# Shaping a nanobody against a Pseudonocardia sulfurtransferase

An alanine near the end of a helix lay at the heart of this site, offering both its methyl group and its backbone to a nanobody. It belonged to a rhodanese-related sulfurtransferase from Pseudonocardia. The structures and binding effects described here were predicted by a model, and none was observed in an experiment.

Target sequence: MLNARATLLSPAEAAELVARDEAYLIDIRGAAAREEHGVVPAATVVDRNRLDRTFGRDSAERLDVAADPAKRVIVFCSSERGSGPVAERIARLGYPNVSHIEGGFAGWRAAELPTDAP

Starting nanobody: QVQLVESGGGLVQAGGSLRLSCAASRRQLNLYTLAWFRQAPGKEREFVAKINWYSGSTTYGDSVKGRFTISRDKGKNTVYLQMDSLKPEDTAVYYCAAQIIISSGYLPSDFEYWGQGTQVTVSS

A model of the two together, with the target as the first chain:
């Protein structure tokens, strides 16, 4: 097989999984992007520069969204280009079910899914 | 995974008013639409009203438009149905229901989560 890539979900697919408690939704955008374009109220903000601390299986700083490594984690950035590598880094930390969103935040907003304005 | 509990049903005279409440157990309802349905004896469940939890956008069934108002209180995680100008024909068990916002439609089959219902009886 060529390089395995994290599963790319449509915004609608991601929203359904999150609504059913089948996945956590993770916003890895920086504060500037959130201040400029708004937030996704269903998402938890995670610092993409501290993934080892947030998701590391032995980390004392591991967040609740990372408590069950079998549960799907869905990450998004401003676009899918930025979120793909992050999703793969989280998978290498022991999370076999990581996905990201087609079009990232822009796709989520274009699908008219809930966002809070800045 | 959404638990819904209705309250506020009872007996009321024709022309009167009643307010139903539906408390939802899930704290994040931003990906849901909540609705009221009703079922009179011997009839199928009928769509009454729905509200998109996030946007507050509402839709009403033709038989209640202008008389009933659906609303929500995000702080109390509760949906309300204010029923005014009640008629004997409004007598039914009223059900709270929820659907994920990517679903659309007004049929009972479009809604995944249901409360147990509350009886409303309108006497003439």
């Amino acid at each position: 097989m060529l390089n395995a890539r994290a599963t790319l979900l449509s915004p609608a697919e991601a929203a359904e999984l999150v609504a059913r408690d089948e996945a956590y939704l993770i916003d890895i955008r920086g504060a500037a992007a959130r201040e400029e374009h708004g937030v996704v109220p269903a998402a938890t903000v995670v610092d993409r520069n501290r993934l080892d601390r947030t998701f590391g299986r032995d980390s004392a700083e591991r967040l609740d969204v990372a408590a069950d490594p079998a549960k799907r984690v869905i990450v998004f950035c401003s676009s899918e280009r930025g979120s793909g590598p992050v999703a793969e880094r989280i998978a290498r930390l022991g999370y076999p079910n990581v996905s990201h969103i087609e079009g990232g935040f822009a796709g989520w907003r274009a699908a008219e899914l809930p966002t809070d304005a800045p | 995974q959404v638990q819904l509990v209705e309250s506020g049903g009872g007996l009321v005279q024709a022309g009167g008013s009643l307010r139903l409440s539906c408390a939802a157990s899930r704290r994040q309802l931003n990906l849901y639409t909540l609705a009221w349905f009703r079922q009179a004896p011997g009839k199928e469940r009928e769509f009454v009203a729905k509200i998109n939890w996030y946007s507050g956008s509402t839709t009403y069934g033709d038989s209640v438009k202008g008389r009933f108002t659906i609303s929500r209180d995000k702080g109390k995680n509760t949906v309300y149905l204010q029923m005014d100008s009640l008629k004997p024909e409004d007598t039914a068990v009223y059900y709270c229901a929820a659907q994920i916002i990517i679903s659309s439609g007004y049929l009972p089959s479009d809604f995944e989560y249901w409360g147990q219902g509350t009886q409303v009886t309108v006497s003439s």

Residues were numbered sequentially along each chain, without an antibody scheme. The alanine, target A19, had charged neighbours in E16, R20 and D21, while adjacent target loops presented P41, A42 and P114. The nanobody's CDR3 lay along the helix, CDR2 met the loops, and CDR1 spanned both. Each candidate was made from, and compared with, the working design, meaning the best nanobody so far.

## CDR1 and CDR2 across the helix and loops

The first candidate changed Y to G at position 32 and Y to W at position 54. Binder Y32 had rested on target A19 and hydrogen-bonded to its backbone. Binder Y54 had lain against target P41, P114 and T115, bonding to D116 and the T115 backbone. The result was a large predicted loss, with no reliable binding pose. Removing one ring or enlarging the other could each have spoiled the fit.

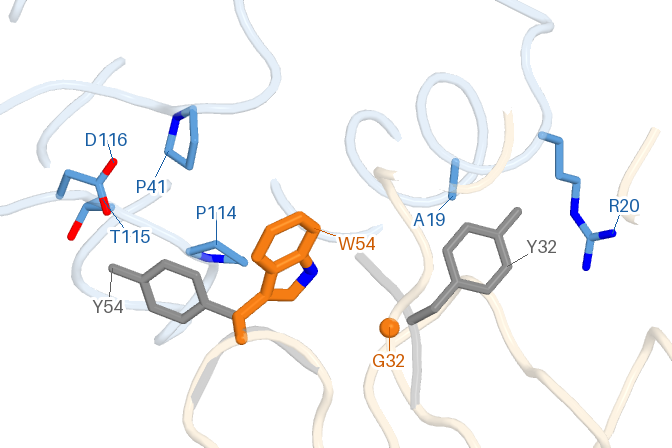
Y to G at 32 and Y to W at 54, overlaid on the earlier pose near target A19, P114 and D116, with old side chains gray, new ones orange and target residues blue. The close-ups each come from a single predicted structure, whose polar contacts are dashed; the text counts only contacts that most of the models share.

Next came L to G at position 31 with Y to F at position 54. Binder L31 had nestled among target V18, A19, A42, W108 and P114, with Y54 on the neighbouring loops. Predicted binding was sharply reduced, and the nanobody could not be placed confidently. Glycine probably left a hydrophobic gap, although the missing tyrosine hydroxyl may also have mattered.

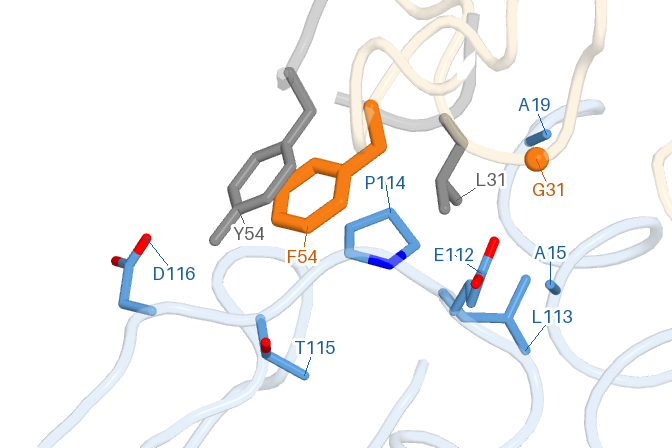
L to G at 31 and Y to F at 54, near target A19, P114 and T115.

## CDR3 and the charged helix face

S to Y at position 103 replaced a serine that had no lasting contact with the target. This candidate was predicted to bind more tightly and became the working design. The tyrosine lay against target E16 and hydrogen-bonded to it, apparently spanning a distance too great for serine.

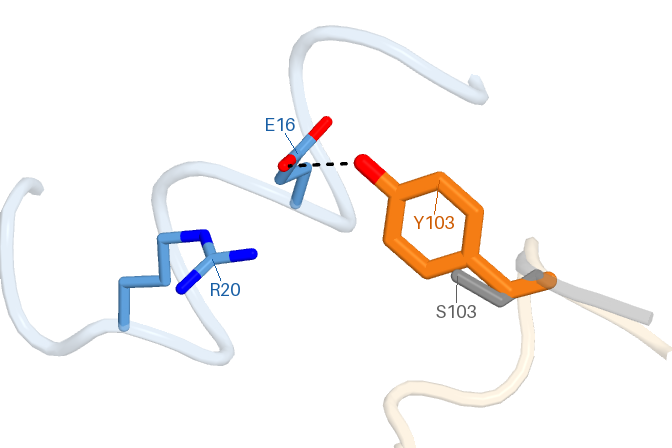
S to Y at 103, near target E16 and R20.

I to E at position 100 was paired with E to D at position 112. Binder I100 had covered target A19 and R20, and binder E112 had formed a salt bridge with that arginine. The pair came out far behind in the prediction, lacking a dependable pose. Burying a charge and shortening the salt-bridging side chain were both plausible costs.

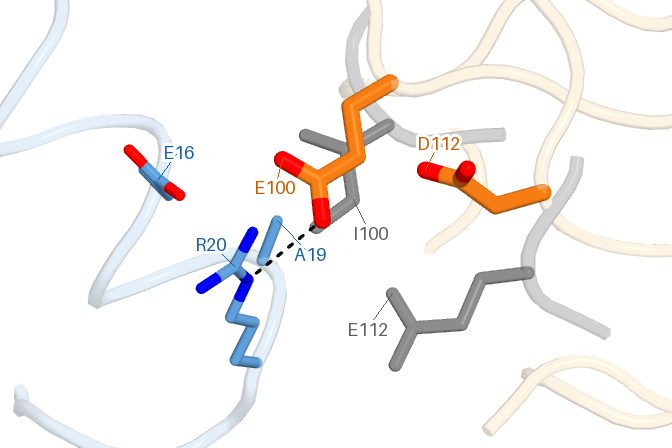
I to E at 100 and E to D at 112, near target A19 and R20.

## CDR1 from the helix end to the prolines

Another candidate combined Q to Y at position 28 with Y to K at position 32. Binder Q28 had only grazed target P41 and A42, whereas Y32 sat on target A19. It was predicted to bind much more weakly, and its placement was uncertain. Lysine may have been a poor cover for alanine, but the two effects could not be separated.

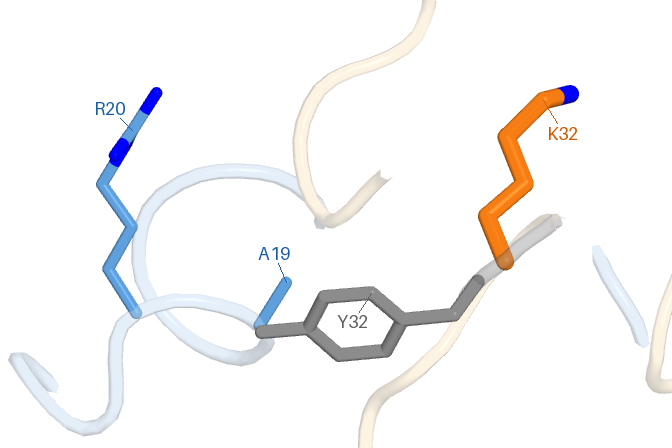
Y to K at 32, overlaid on the earlier pose near target A19 and R20.

Y to F at position 32 removed just the hydroxyl from the residue bonded to the target A19 backbone. Predicted binding was essentially unchanged, and the working design stayed. The ring still covered A19, and binder L31 gained contact with target A15, suggesting that the hydrogen bond was dispensable.

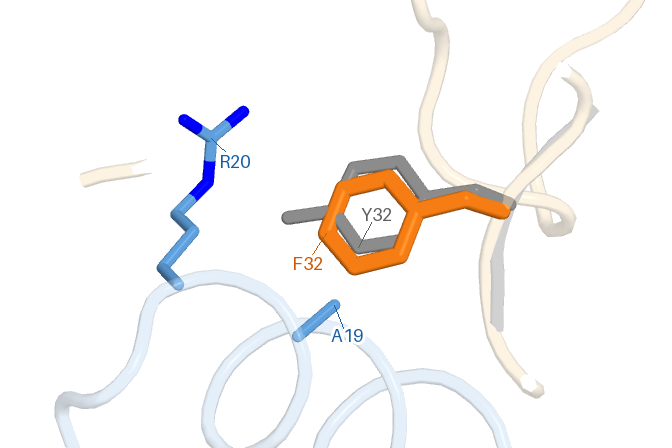
Y to F at 32, near target A19 and R20.

N to I at position 30 came with I to P at position 101. Binder N30 had brushed target P41 and P114, and binder I101 had leaned on the latter. Together they were predicted to be very harmful. I30 settled against both prolines, but P101 made no stable contact and binder I102 lost target E16. The new proline may have distorted CDR3.

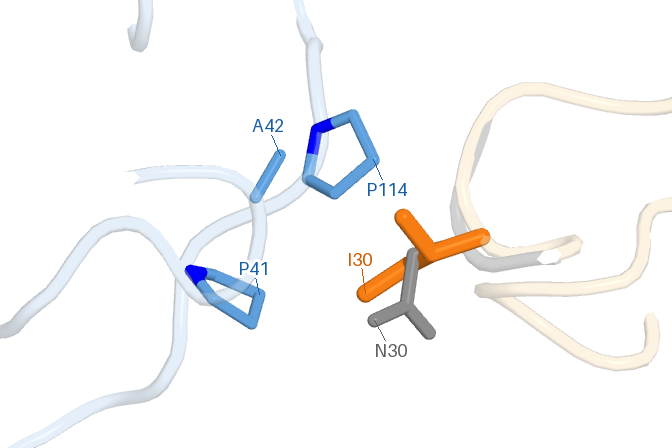
N to I at 30, near target P41, A42 and P114.

## The CDR3 isoleucines

I to T at position 102 altered a residue lying against target A12 and E16. Predicted binding was reduced. Threonine kept both contacts and hydrogen-bonded to E16, while binder Y103 left that glutamate to bond with target R20. The new bonds perhaps failed to repay the tyrosine's lost contacts.

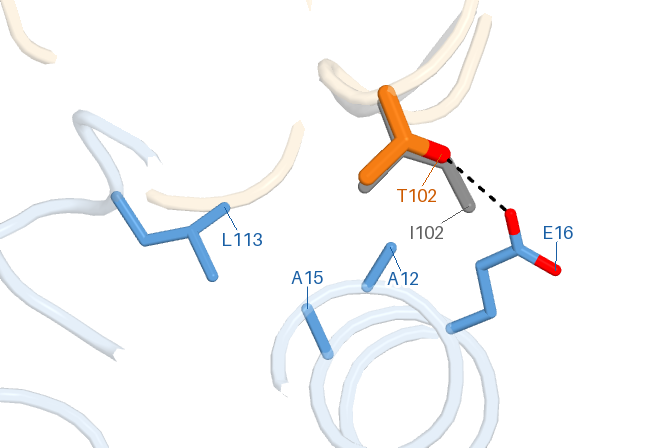
I to T at 102, near target A12 and E16.

I to L at position 100 shifted a methyl branch in the side chain covering target A19 and R20. A large predicted loss followed, and no trustworthy pose emerged. Because both residues are hydrophobic and equal in size, shape seemed to matter here.

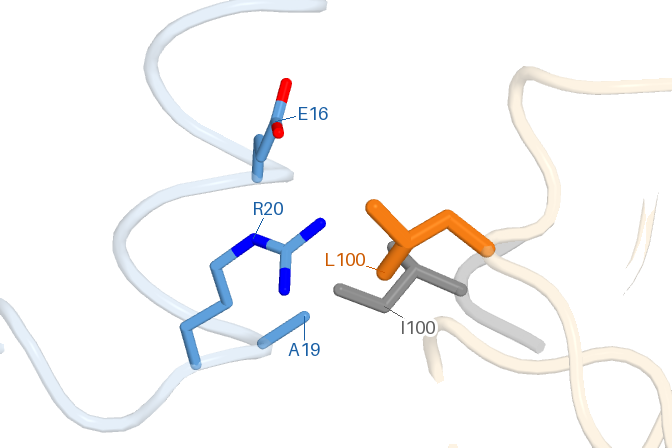
I to L at 100, near target E16, A19 and R20.

## The rim and centre of the site

Q to L at position 28 replaced the glutamine that skimmed target P41 and A42. The change was predicted to be harmless but was not kept. Leucine rested on A42, while binder Y54 lost its contact with target P41 and a bond to D116, possibly cancelling any benefit.

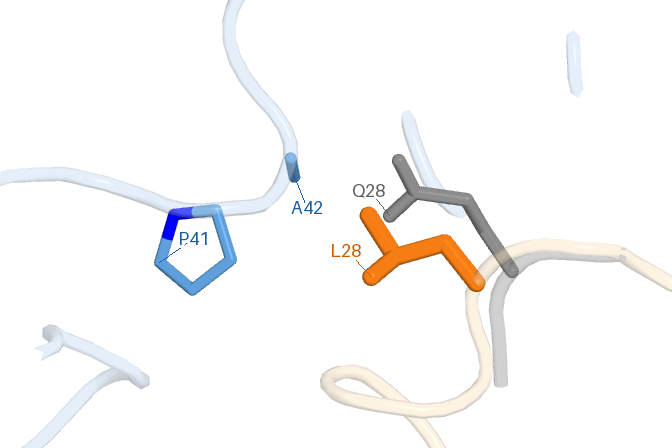
Q to L at 28, near target P41 and A42.

N to D at position 30 accompanied L to I at position 31. The asparagine had scarcely reached the target prolines, while the leucine sat among target V18, A19, W108 and P114. This candidate fell far behind in the prediction and had no settled pose. Either a charge beside the prolines or altered branching in the hydrophobic patch could have been responsible.

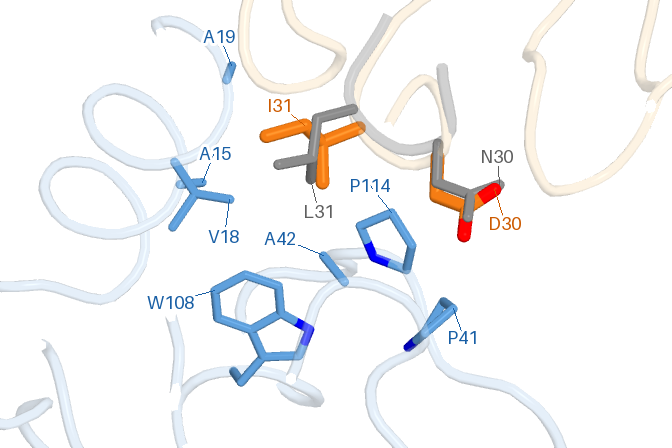
N to D at 30 and L to I at 31, near target V18, P41 and P114.

Q to N at position 28 shortened the residue grazing target P41 and A42, and Y to S at position 103 removed the ring bonded to target E16. The pair was predicted to bind more weakly. Binder N28 only brushed A42, and S103 again lacked a stable partner. Undoing the earlier tyrosine gain was the likeliest cause.

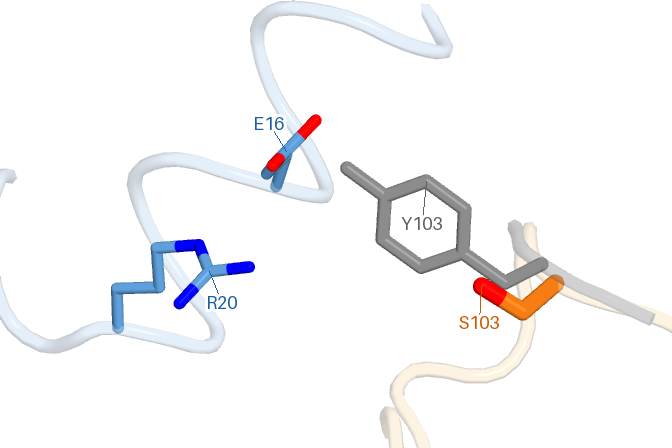
Y to S at 103, near target E16 and R20.

R to T at position 26 was tried with L to I at position 31, in the hydrophobic patch. Binder R26 had bonded to the target A19 backbone and formed a salt bridge with D21. Predicted binding dropped steeply, leaving the pose unresolved. Threonine probably lacked arginine's reach, and I31 was again suspect, though never tested alone.

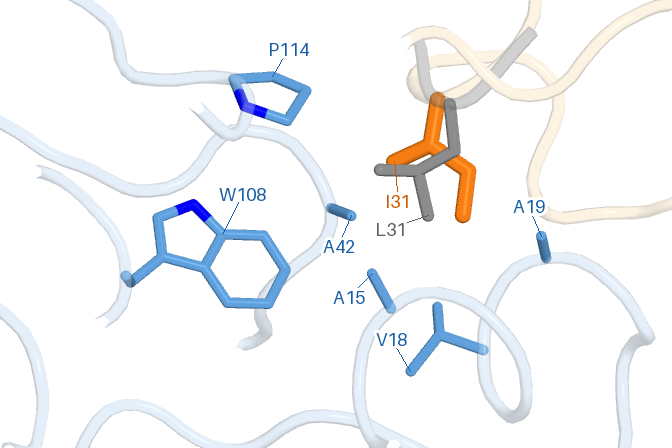
L to I at 31, near target V18, A19, W108 and P114.

I to L at position 100 returned alongside I to Y at position 102. Between them, these isoleucines had covered target A12, E16, A19 and R20. The predicted loss was large, with no convincing pose. L100 alone had done similar damage, so little could be learned about the tyrosine.

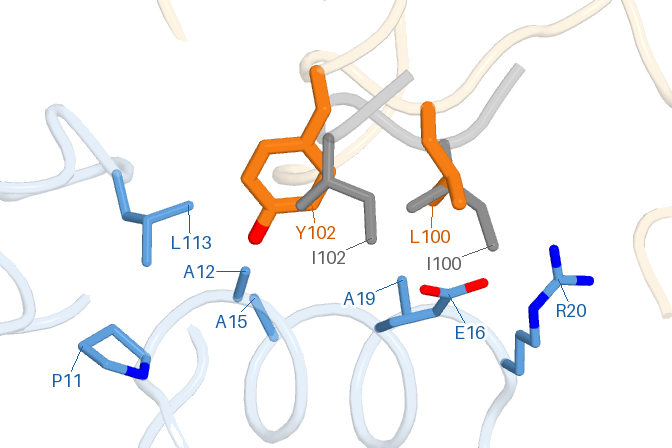
I to L at 100 and I to Y at 102, near target A12, E16 and A19.

## The proline loops and the neighbouring helix

N to I at position 30 was then joined with I to T at position 102. The asparagine had lightly touched target P41 and P114, and the isoleucine had rested on target A12 and E16. Predicted binding was improved, and both changes entered the working design. Binder I30 fitted against both prolines and T102 bonded to target E16. Binder Y103 moved its hydrogen bond to target R20 while still lying on E16. Since T102 alone had been a predicted loss, I30 appeared to make the difference, probably by matching the nonpolar proline rings.

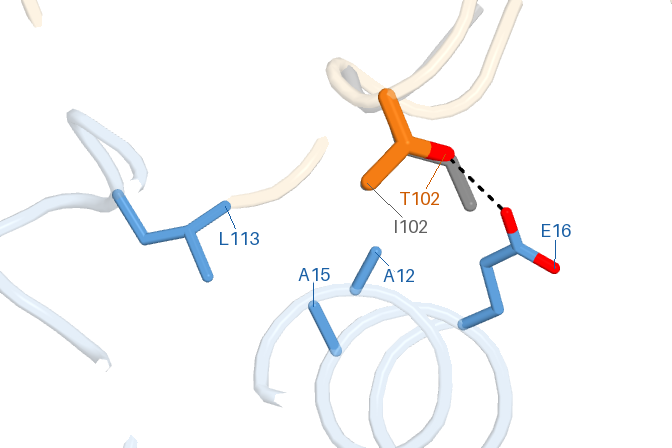
I to T at 102, near target A12, A15 and E16.

I to Y at position 30 enlarged the residue spanning target P41 and P114. It came out behind in the prediction. Tyrosine touched only P41, and binder Y54 lost its hydrogen bonds to target D116, suggesting that the ring fitted poorly between the loops.

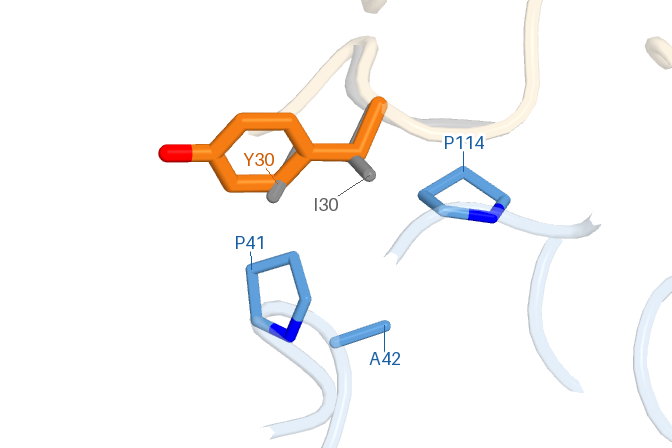
I to Y at 30, near target P41, A42 and P114.

Q to L at position 28 was combined with Y to F at position 32. The glutamine had hardly met target P41 and A42, and the tyrosine had covered and bonded to target A19. This brought a predicted gain, and both changes were carried forward. Binder L28 lay on target A42, and F32 stayed on A19. However, binder R26 lost its salt bridge to target D21, L31 its contact with target W108, and Y54 its bond to the target D116 backbone. Each change had been neutral alone in an earlier working design, and the contacts did not clearly explain their joint benefit.

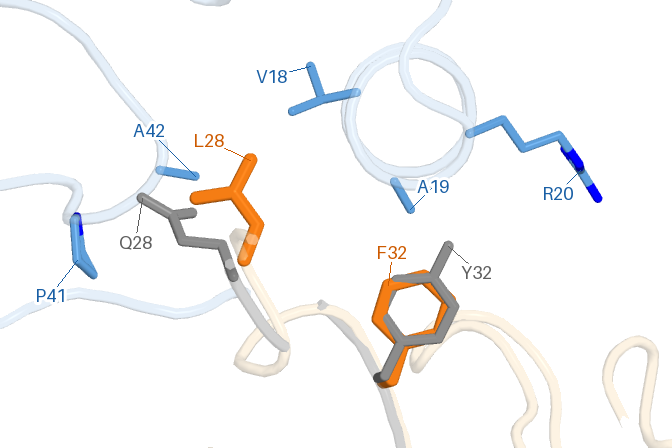
Q to L at 28 and Y to F at 32, near target A19, P41 and A42.

F to L at position 32 and Y to N at position 54 replaced the ring on target A19 and the ring that met target P114 and bonded to the T115 backbone. The candidate was predicted to bind far more weakly. Binder L32 made no persistent contact, and N54 retained only target P114. Both smaller side chains probably lacked reach.

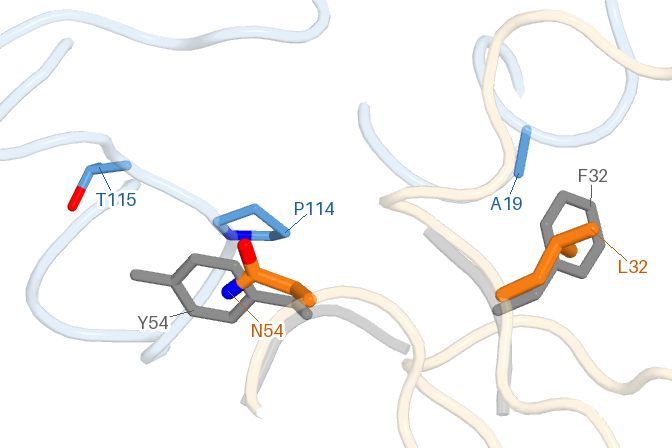
F to L at 32 and Y to N at 54, near target A19, P114 and T115.

## The whole interface

The best design carried Q to L at position 28, N to I at 30, Y to F at 32, I to T at 102 and S to Y at 103. Its interface was confidently modelled, and it was predicted to bind far more tightly than the starting nanobody.

Final nanobody: QVQLVESGGGLVQAGGSLRLSCAASRRLLILFTLAWFRQAPGKEREFVAKINWYSGSTTYGDSVKGRFTISRDKGKNTVYLQMDSLKPEDTAVYYCAAQIITYSGYLPSDFEYWGQGTQVTVSS

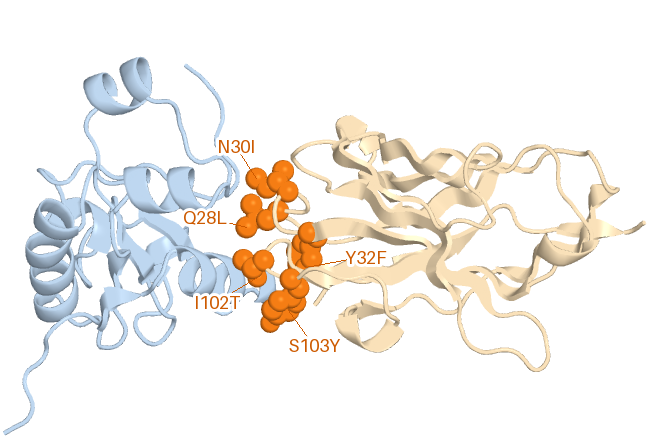
The final complex, with the target pale blue, the binder pale orange and side chains that differ from the start as orange spheres.

The predictions favored a closely fitted hydrophobic centre around target A19, made of binder L31, I100 and an aromatic ring at 32. On the target loops, they favored binder L28 against A42, I30 between P41 and P114, I101 against L113 and P114, and Y54 reaching the T115 backbone. Polar groups suited the helix edges, where binder R26 bonded to the target V18 and A19 backbone, T102 to target E16, and Y103 and E112 to target R20. T102 was favored only alongside I30, and L28 and F32 came out ahead only as a pair.

The predictions argued against leucine at binder position 100, tyrosine at 30 and a return to serine at 103. They also disfavored every candidate that removed the ring at 32 or replaced R26, L31, Y54, I101 or E112, although those changes were tried only in pairs, leaving their individual costs uncertain.